Side-chain preferences of a minibinder against TsaE

The surface that this 64-residue minibinder covers on TsaE, a bacterial tRNA threonylcarbamoyladenosine biosynthesis protein, comprises a helix near the N-terminus, the neighboring strands and the loop that follows the helix. The binder meets it mainly through its own first and third helices.

Target sequence: MEIISKSSEQTQKIAEILGRTILESEILGSSPRMPKASCVAKKNSALVLALEGDLGGGKTTFIQGLAKGLGVRETLTSPTFVIMKSYYIPHPSLPLLEKERGLVAFYHLDCYRLKDENDLEALGIKEILADSKNIVAIEWAERVRKILFEDAVKIKFEVIDENTRDVKICNYSNCSN

Starting binder sequence: GAFEFSLSFVAIYEQAKSLEEAERRLERLKKRPAKSDEEKFGKREGITLLERVVALKRLLKENQ

Backbone model:
Amino acid sequence: MEIISKSSEQTQKIAEILGRTILESEILGSSPRMPKASCVAKKNSALVLALEGDLGGGKTTFIQGLAKGLGVRETLTSPTFVIMKSYYIPHPSLPLLEKERGLVAFYHLDCYRLKDENDLEALGIKEILADSKNIVAIEWAERVRKILFEDAVKIKFEVIDENTRDVKICNYSNCSN
Amino acid sequence: GAFEFSLSFVAIYEQAKSLEEAERRLERLKKRPAKSDEEKFGKREGITLLERVVALKRLLKENQ
């Protein structure tokens, strides 16, 4: 899937639609009306969005739109120095009471300053990635490629011109092993 | 869960080559009868996905 964005506002709106799609999937997946047969292929790991590509390509702008579509109310900034920030995603039918009671958590990672995936061990990244209730957006994901499963969603950003970005969405593969 | 839904979104986006095709698919799906609980759930899920695909294609067309 390839999208040409003509502005930062359009990049945010594209990401907002994707975030709302993801949120609606979480609501439907937790519905008591969901047929048991539909659960056979259920994933046991977090949804990972691996953002790659050029500086100024729109990664942070995309994550801001994504978080808005997910219902995150806080203003997002890249966690370049702290590496990771976490947010609750409010359920439309049920209020979130506190952070520890959230049904879905959104994690924003910025790997710009990292050498490799070993720098994430102290943050509990394995437990975060193993929880199917988590949604994880990773800026500069090419720095930590070894923690990514083949089912991670890769989003590649390229600068075309001053206002235009190429946004490519596909699955990550580790079949090279 | 969110993973399966995101993959279905990308697949539907690629299958519907235009906004007009996505809109036609949405209208046909809304009219399709659904009797079993599995059919009703699948219909609701498909409508949700197609509505978001239509929204995205409409957004992109507005900048042409």
């Amino acid at each position: 899937m390839e999208i040409i964005s003509k502005s930062s506002e359009q990049t945010q709106k594209i990401a907002e639609i994707l975030g709302r799609t993801i949120l609606e999937s979480e609501i439907l997946g937790s519905s008591p009306r969901m047929p048991k047969a539909s659960c056979v292929a259920k994933k046991n790991s977090a949804l990972v969005l691996a953002l790659e590509g050029d500086l100024g390509g729109g990664k942070t702008t995309f994550i801001q739109g994504l978080a808005k579509g997910l219902g995150v109310r806080e203003t997002l900034t890249s966690p370049t120095f702290v590496i990771m920030k976490s947010y609750y995603i409010p359920h439309p039918s049920l209020p979130l009471l506190e952070k520890e009671r959230g049904l879905v958590a959104f994690y924003h990672l910025d790997c710009y300053r990292l050498k490799d995936e070993n720098d994430l061990e102290a943050l509990g990244i394995k437990e975060i990635l193993a929880d199917s209730k988590n949604i994880v957006a990773i800026e500069w994901a090419e720095r930590v490629r070894k923690i990514l499963f083949e089912d991670a969603v890769k989003i590649k950003f390229e600068v075309i011109d001053e206002n235009t970005r190429d946004v490519k969405i596909c699955n990550y593969s580790n079949c090279s092993n | 869960g969110a993973f399966e839904f995101s993959l279905s979104f990308v697949a539907i986006y690629e299958q519907a080559k235009s906004l007009e095709e996505a809109e036609r698919r949405l209208e046909r799906l809304k009219k399709r009868p659904a009797k079993s609980d599995e059919e009703k759930f699948g219909k609701r899920e498909g409508i949700t996905l197609l509505e978001r695909v239509v929204a995205l294609k409409r957004l992109l067309k507005e900048n042409q």

Each step compares one mutation with the baseline, meaning the best design up to that point. All structures and effects are computational predictions, and none has been measured in a laboratory.

The first step, A55Y, replaces an alanine on the binder's third helix that only grazes target I17. The predicted effect is negative. No reliable bound arrangement emerges, so the idea that the ring is too bulky for this site remains an inference.

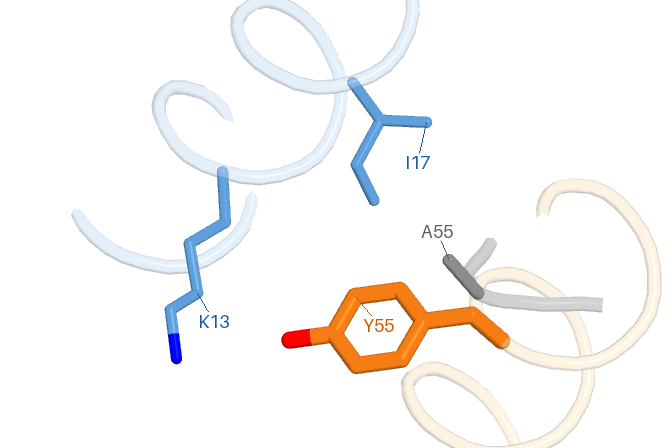
Binder mutation A55Y beside target K13 and I17, with the old side chain in gray, the new one in orange and target residues in blue. The close-ups each come from a single predicted structure, whose polar contacts are dashed; a bond that most other predictions lack is treated as absent in the text.

A55R exchanges the same alanine, with its slight contact to target I17, for a long, positively charged side chain. The calculation disfavors it and cannot place the binder with confidence. Repulsion from K13 and R20 on the target helix is a plausible cause.

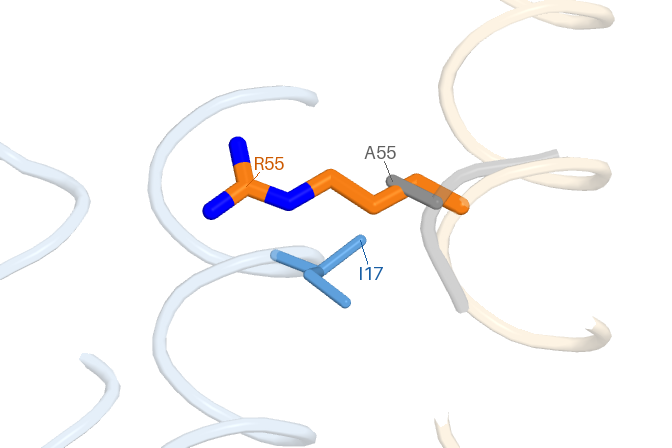
Binder mutation A55R beside target I17.

On the binder's first helix, F9I replaces a phenylalanine that rests against target M1 and T21. This mutation is strongly disfavored. The binding geometry becomes uncertain, perhaps because a shorter, β-branched side chain cannot fill the space that the ring occupies.

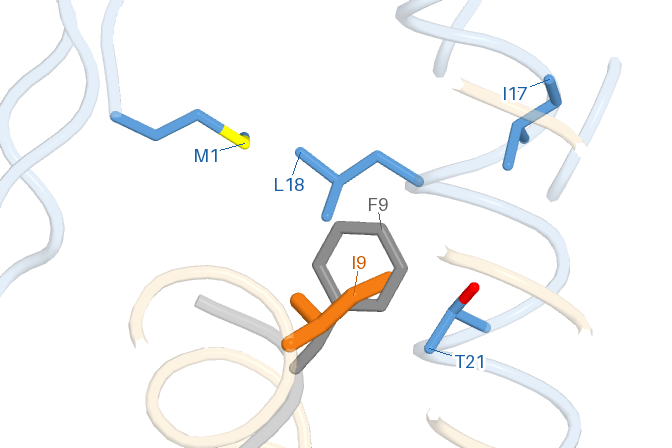
Binder mutation F9I among target M1, I17, L18 and T21.

E38Y alters a third-helix glutamate lying against P35 in the target loop. The prediction is essentially unchanged, and the glutamate stays. The tyrosine only brushes that proline, while a new hydrogen bond from binder S6 to target N171 and packing of binder F9 against target L18 bring no net advantage.

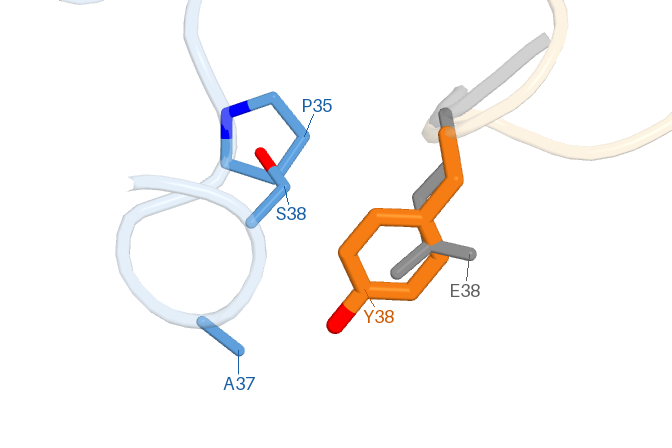
Binder mutation E38Y near target P35, A37 and S38.

F9M puts a flexible hydrophobic chain in place of the ring that contacts target M1 and T21. The predicted effect is strongly negative, and the model settles on no dependable complex. Together with the isoleucine result, this suggests that hydrophobicity alone is insufficient and that the size or flat shape of phenylalanine matters.

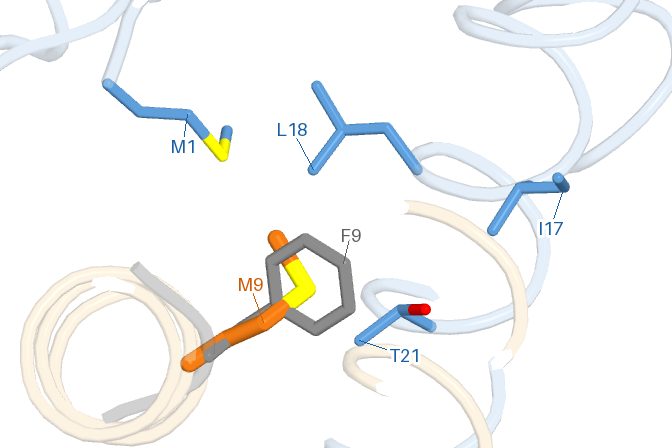
Binder mutation F9M among target M1, I17, L18 and T21.

With A55E, an acidic side chain replaces the alanine that scarcely reaches target I17. The calculation strongly favors the mutation, which enters the baseline. The glutamate lies against target I17 and forms a salt bridge with target R20, although binder F3 loses contact with target K43. Glutamate probably suits this patch because its methylene groups can cover the isoleucine while its polar end sits comfortably among basic neighbors.

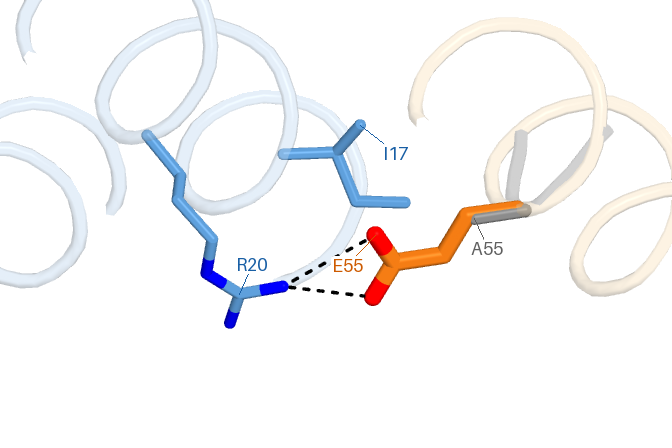
Binder mutation A55E with target I17 and R20.

One turn along the third helix, L59Y replaces a leucine that touches target K13, I14 and I17. The predicted effect is positive, and the tyrosine is carried forward. It packs against target Q10 and K13 as the binder shifts. Binder R44 gains a salt bridge to target E26 and binder E45 a hydrogen bond to target S25, while binder F41 leaves target L28. The benefit may come from the ring's fit against long polar side chains, from the repositioning, or from both.

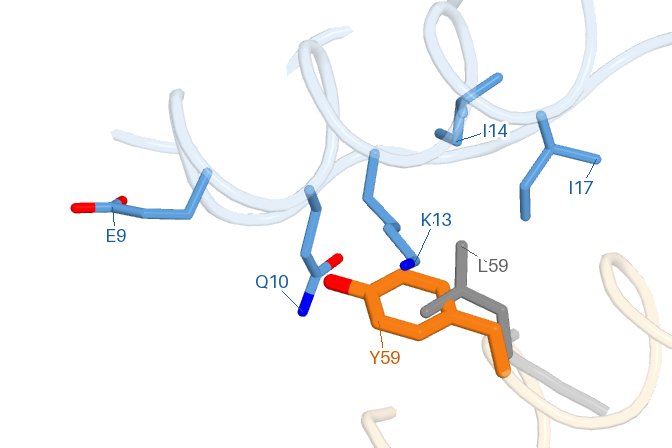
Binder mutation L59Y with target E9, Q10, K13, I14 and I17.

R32Y changes a binder loop residue that has no persistent contact with the target. The calculation is indifferent, so the baseline stands. The tyrosine also finds no lasting partner, as expected of a position outside the interface.

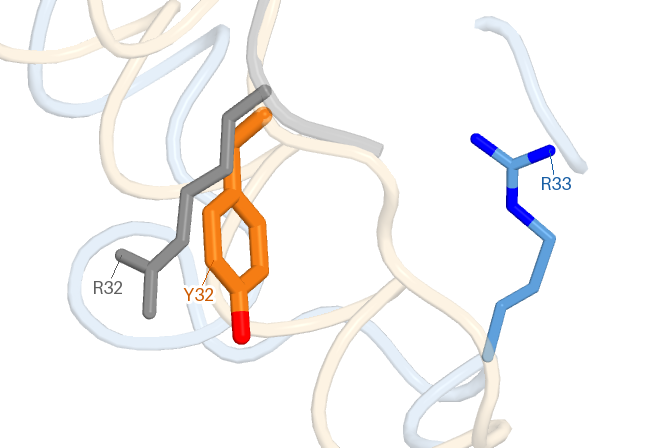
Binder mutation R32Y with target R33.

At the binder's N-terminus, G1I adds a side chain where glycine lightly touches target I27. The predicted effect is neutral, and glycine is retained. Isoleucine does reach target I27 and K43, but packing at a presumably mobile chain end may be worth little.

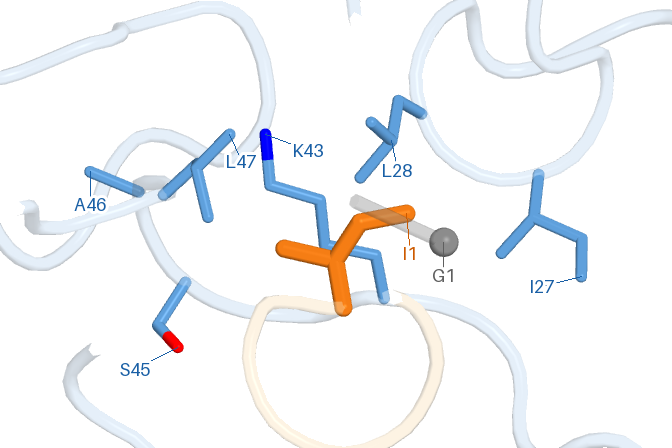
Binder mutation G1I near target I27, L28, K43 and L47, with the old binder superimposed on the new pose.

E55I substitutes a hydrophobic residue for the glutamate that covers target I17 and pairs with target R20. It is disfavored by the calculation. Isoleucine preserves the packing but cannot form the salt bridge, and the binder moves, breaking the links from its R44 and E45 to target E26 and S25. Nonpolar contact alone appears not to satisfy this site.

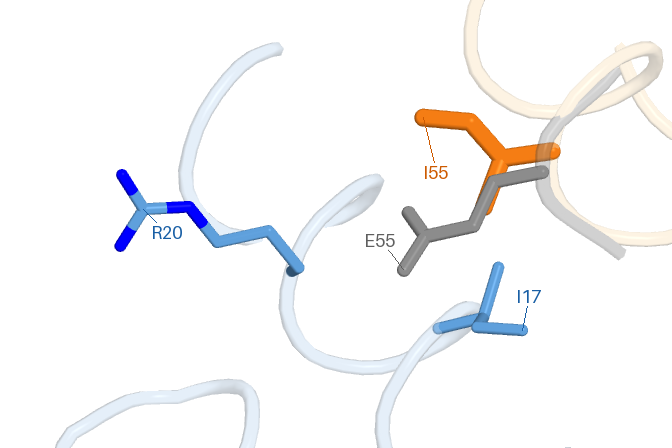
Binder mutation E55I with target I17 and R20.

E55K reverses the charge of that same partner of target I17 and R20. Here the predicted effect is large and negative. Lysine keeps neither the packing nor the salt bridge, and its charge lies close to target K13. As with arginine earlier, the likely difficulty is a positive group facing an already basic surface.

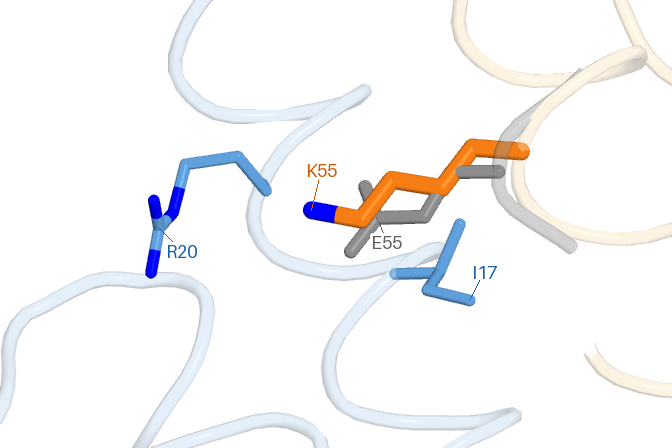
Binder mutation E55K with target I17 and R20.

Back on the first helix, E14M replaces a glutamate that sits against target M1. The calculation disfavors it by a wide margin. Methionine still touches that residue, but the binder is displaced, separating its V10 from target M1 and its L56 from target I3. The cost seems to lie in this disturbed packing nearby.

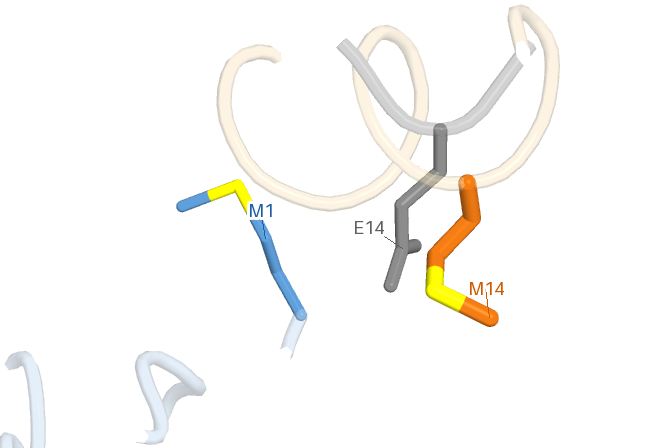
Binder mutation E14M beside target M1.

E14Y places an aromatic ring at the same point of contact with target M1. The predicted effect is negative. The local contact survives, yet in the shifted complex binder F9 and V10 lose target M1, binder F9 also loses target T21, and binder E45 approaches the like charge of target E26. Both replacements suggest that glutamate helps position the first helix, possibly through a polar interaction with the target's N-terminus.

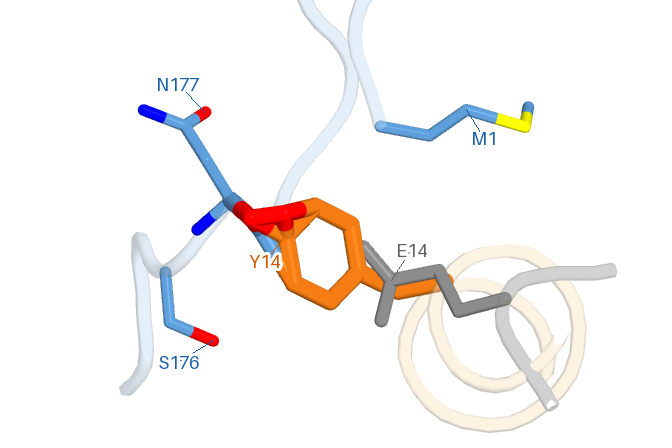
Binder mutation E14Y with target M1, S176 and N177.

R52E acts on a third-helix arginine that lies across target I17 and T21, pairs with target E24 and sits near the like charge of target R20. The reversal is disfavored. Glutamate now bridges to target R20, but it faces target E24 and gives up target I17. The binder also shifts, losing the salt bridge from its R44 to target E26, among other contacts. Exchanging one charge partner for another apparently does not make up for the reach and packing of arginine.

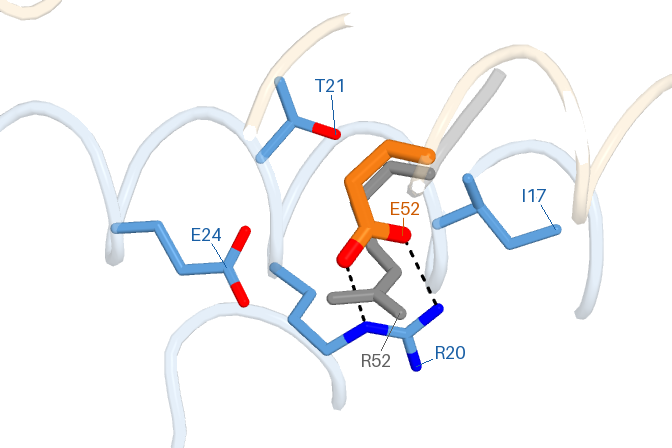
Binder mutation R52E with target I17, R20, T21 and E24.

G42A adds a methyl group at a third-helix position that makes no stable contact with the target. The calculation shows no preference, and the mutation is not kept. Alanine likewise stays out of contact, and its greater helix propensity yields no evident gain at the interface.

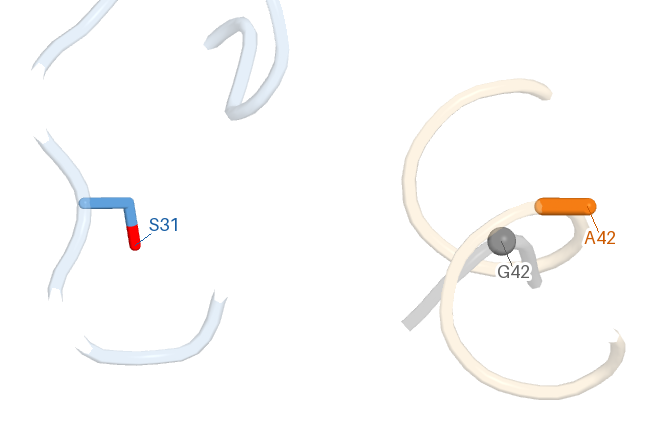
Binder mutation G42A with target S31.

S6L replaces a small polar residue on the first helix that just reaches target L47 and V153. Favored by the calculation, it joins the baseline. Leucine nestles against target L18, I22 and V153, probably filling a hydrophobic space that serine leaves open. In the adjusted pose, binder F3 meets target A152 and V153, and binder G1 forms a backbone hydrogen bond with target C39. The links from binder R44 and E45 to target E26 and S25 disappear, which suggests that they are dispensable.

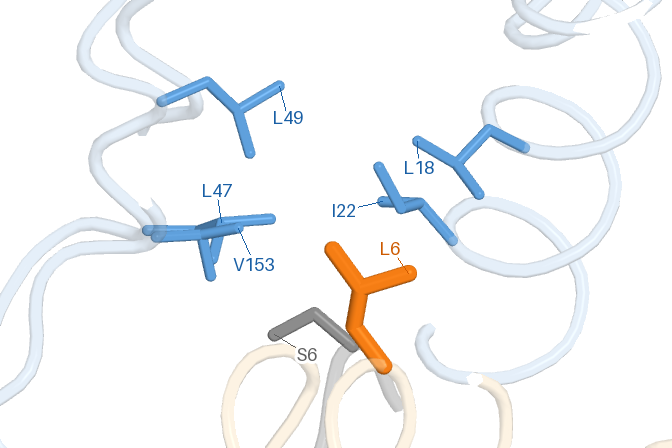
Binder mutation S6L among target L18, I22, L47, L49 and V153.

On this baseline, E55Q removes the charge from the glutamate that contacts target I17 and R20 while preserving its approximate shape. The predicted effect is negligible, and glutamate remains. Glutamine holds the packing against target I17 without the salt bridge, so the ion pair appears unnecessary, at least with binder L6 present.

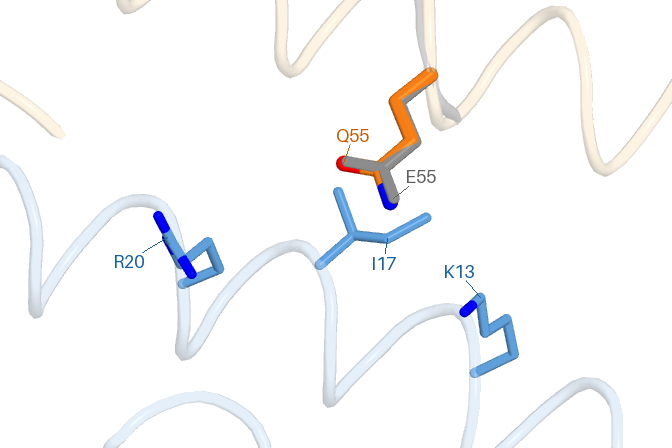
Binder mutation E55Q with target K13, I17 and R20.

E55D keeps the charge but shortens the side chain that reaches target I17 and R20. It is neither favored nor disfavored, leaving the baseline as it is. Aspartate makes only glancing contact with target I17 and forms no salt bridge. The contacts do not explain this tolerance, although a modestly sized polar residue without positive charge may be sufficient in this background.

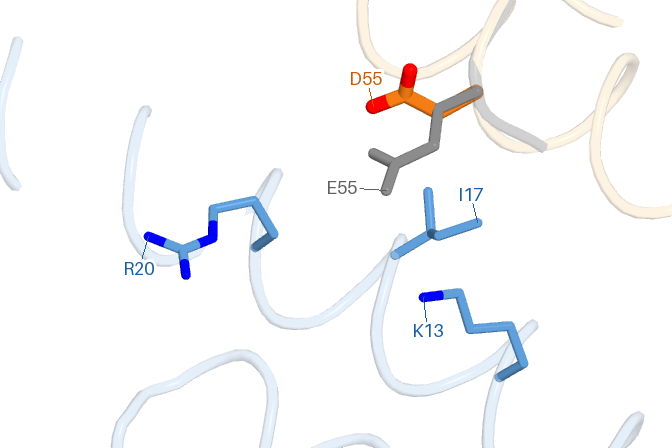
Binder mutation E55D with target K13, I17 and R20.

The best design of the series is A55E+L59Y+S6L. The calculation strongly favors it over the starting binder and models its interface with confidence.

Final binder sequence: GAFEFLLSFVAIYEQAKSLEEAERRLERLKKRPAKSDEEKFGKREGITLLERVVELKRYLKENQ

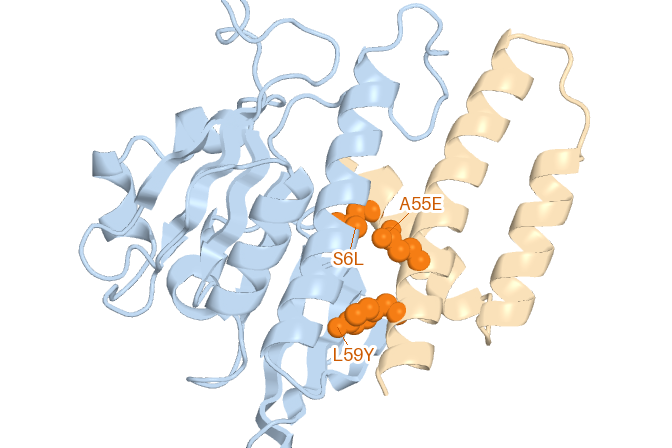
The whole final complex, with the target in pale blue, the binder in pale orange and the side chains that differ from the start as orange spheres.

Against this surface of TsaE, the predictions favor a first helix with well-fitted hydrophobic side chains: leucine at binder position 6 against target L18, I22 and V153, and phenylalanine at position 9 against target M1, L18 and T21. Glutamate is preferred at binder position 14, where the final model shows a hydrogen bond to the backbone of target M1. On the third helix, they favor arginine at position 52 opposite target E24, tyrosine at 59 against target Q10 and K13, and glutamate at 55 beside target I17 and R20, with glutamine or aspartate comparable in the final background. Binder F3, F5, F41, L56 and L60 supply further modelled packing, though their alternatives are untested.

The predictions offer little reward for the mutations tried at binder positions 1, 32, 38 and 42. They argue against isoleucine or methionine at position 9, large uncharged residues at 14, charge reversal at 52, and basic, aromatic or purely hydrophobic side chains at 55.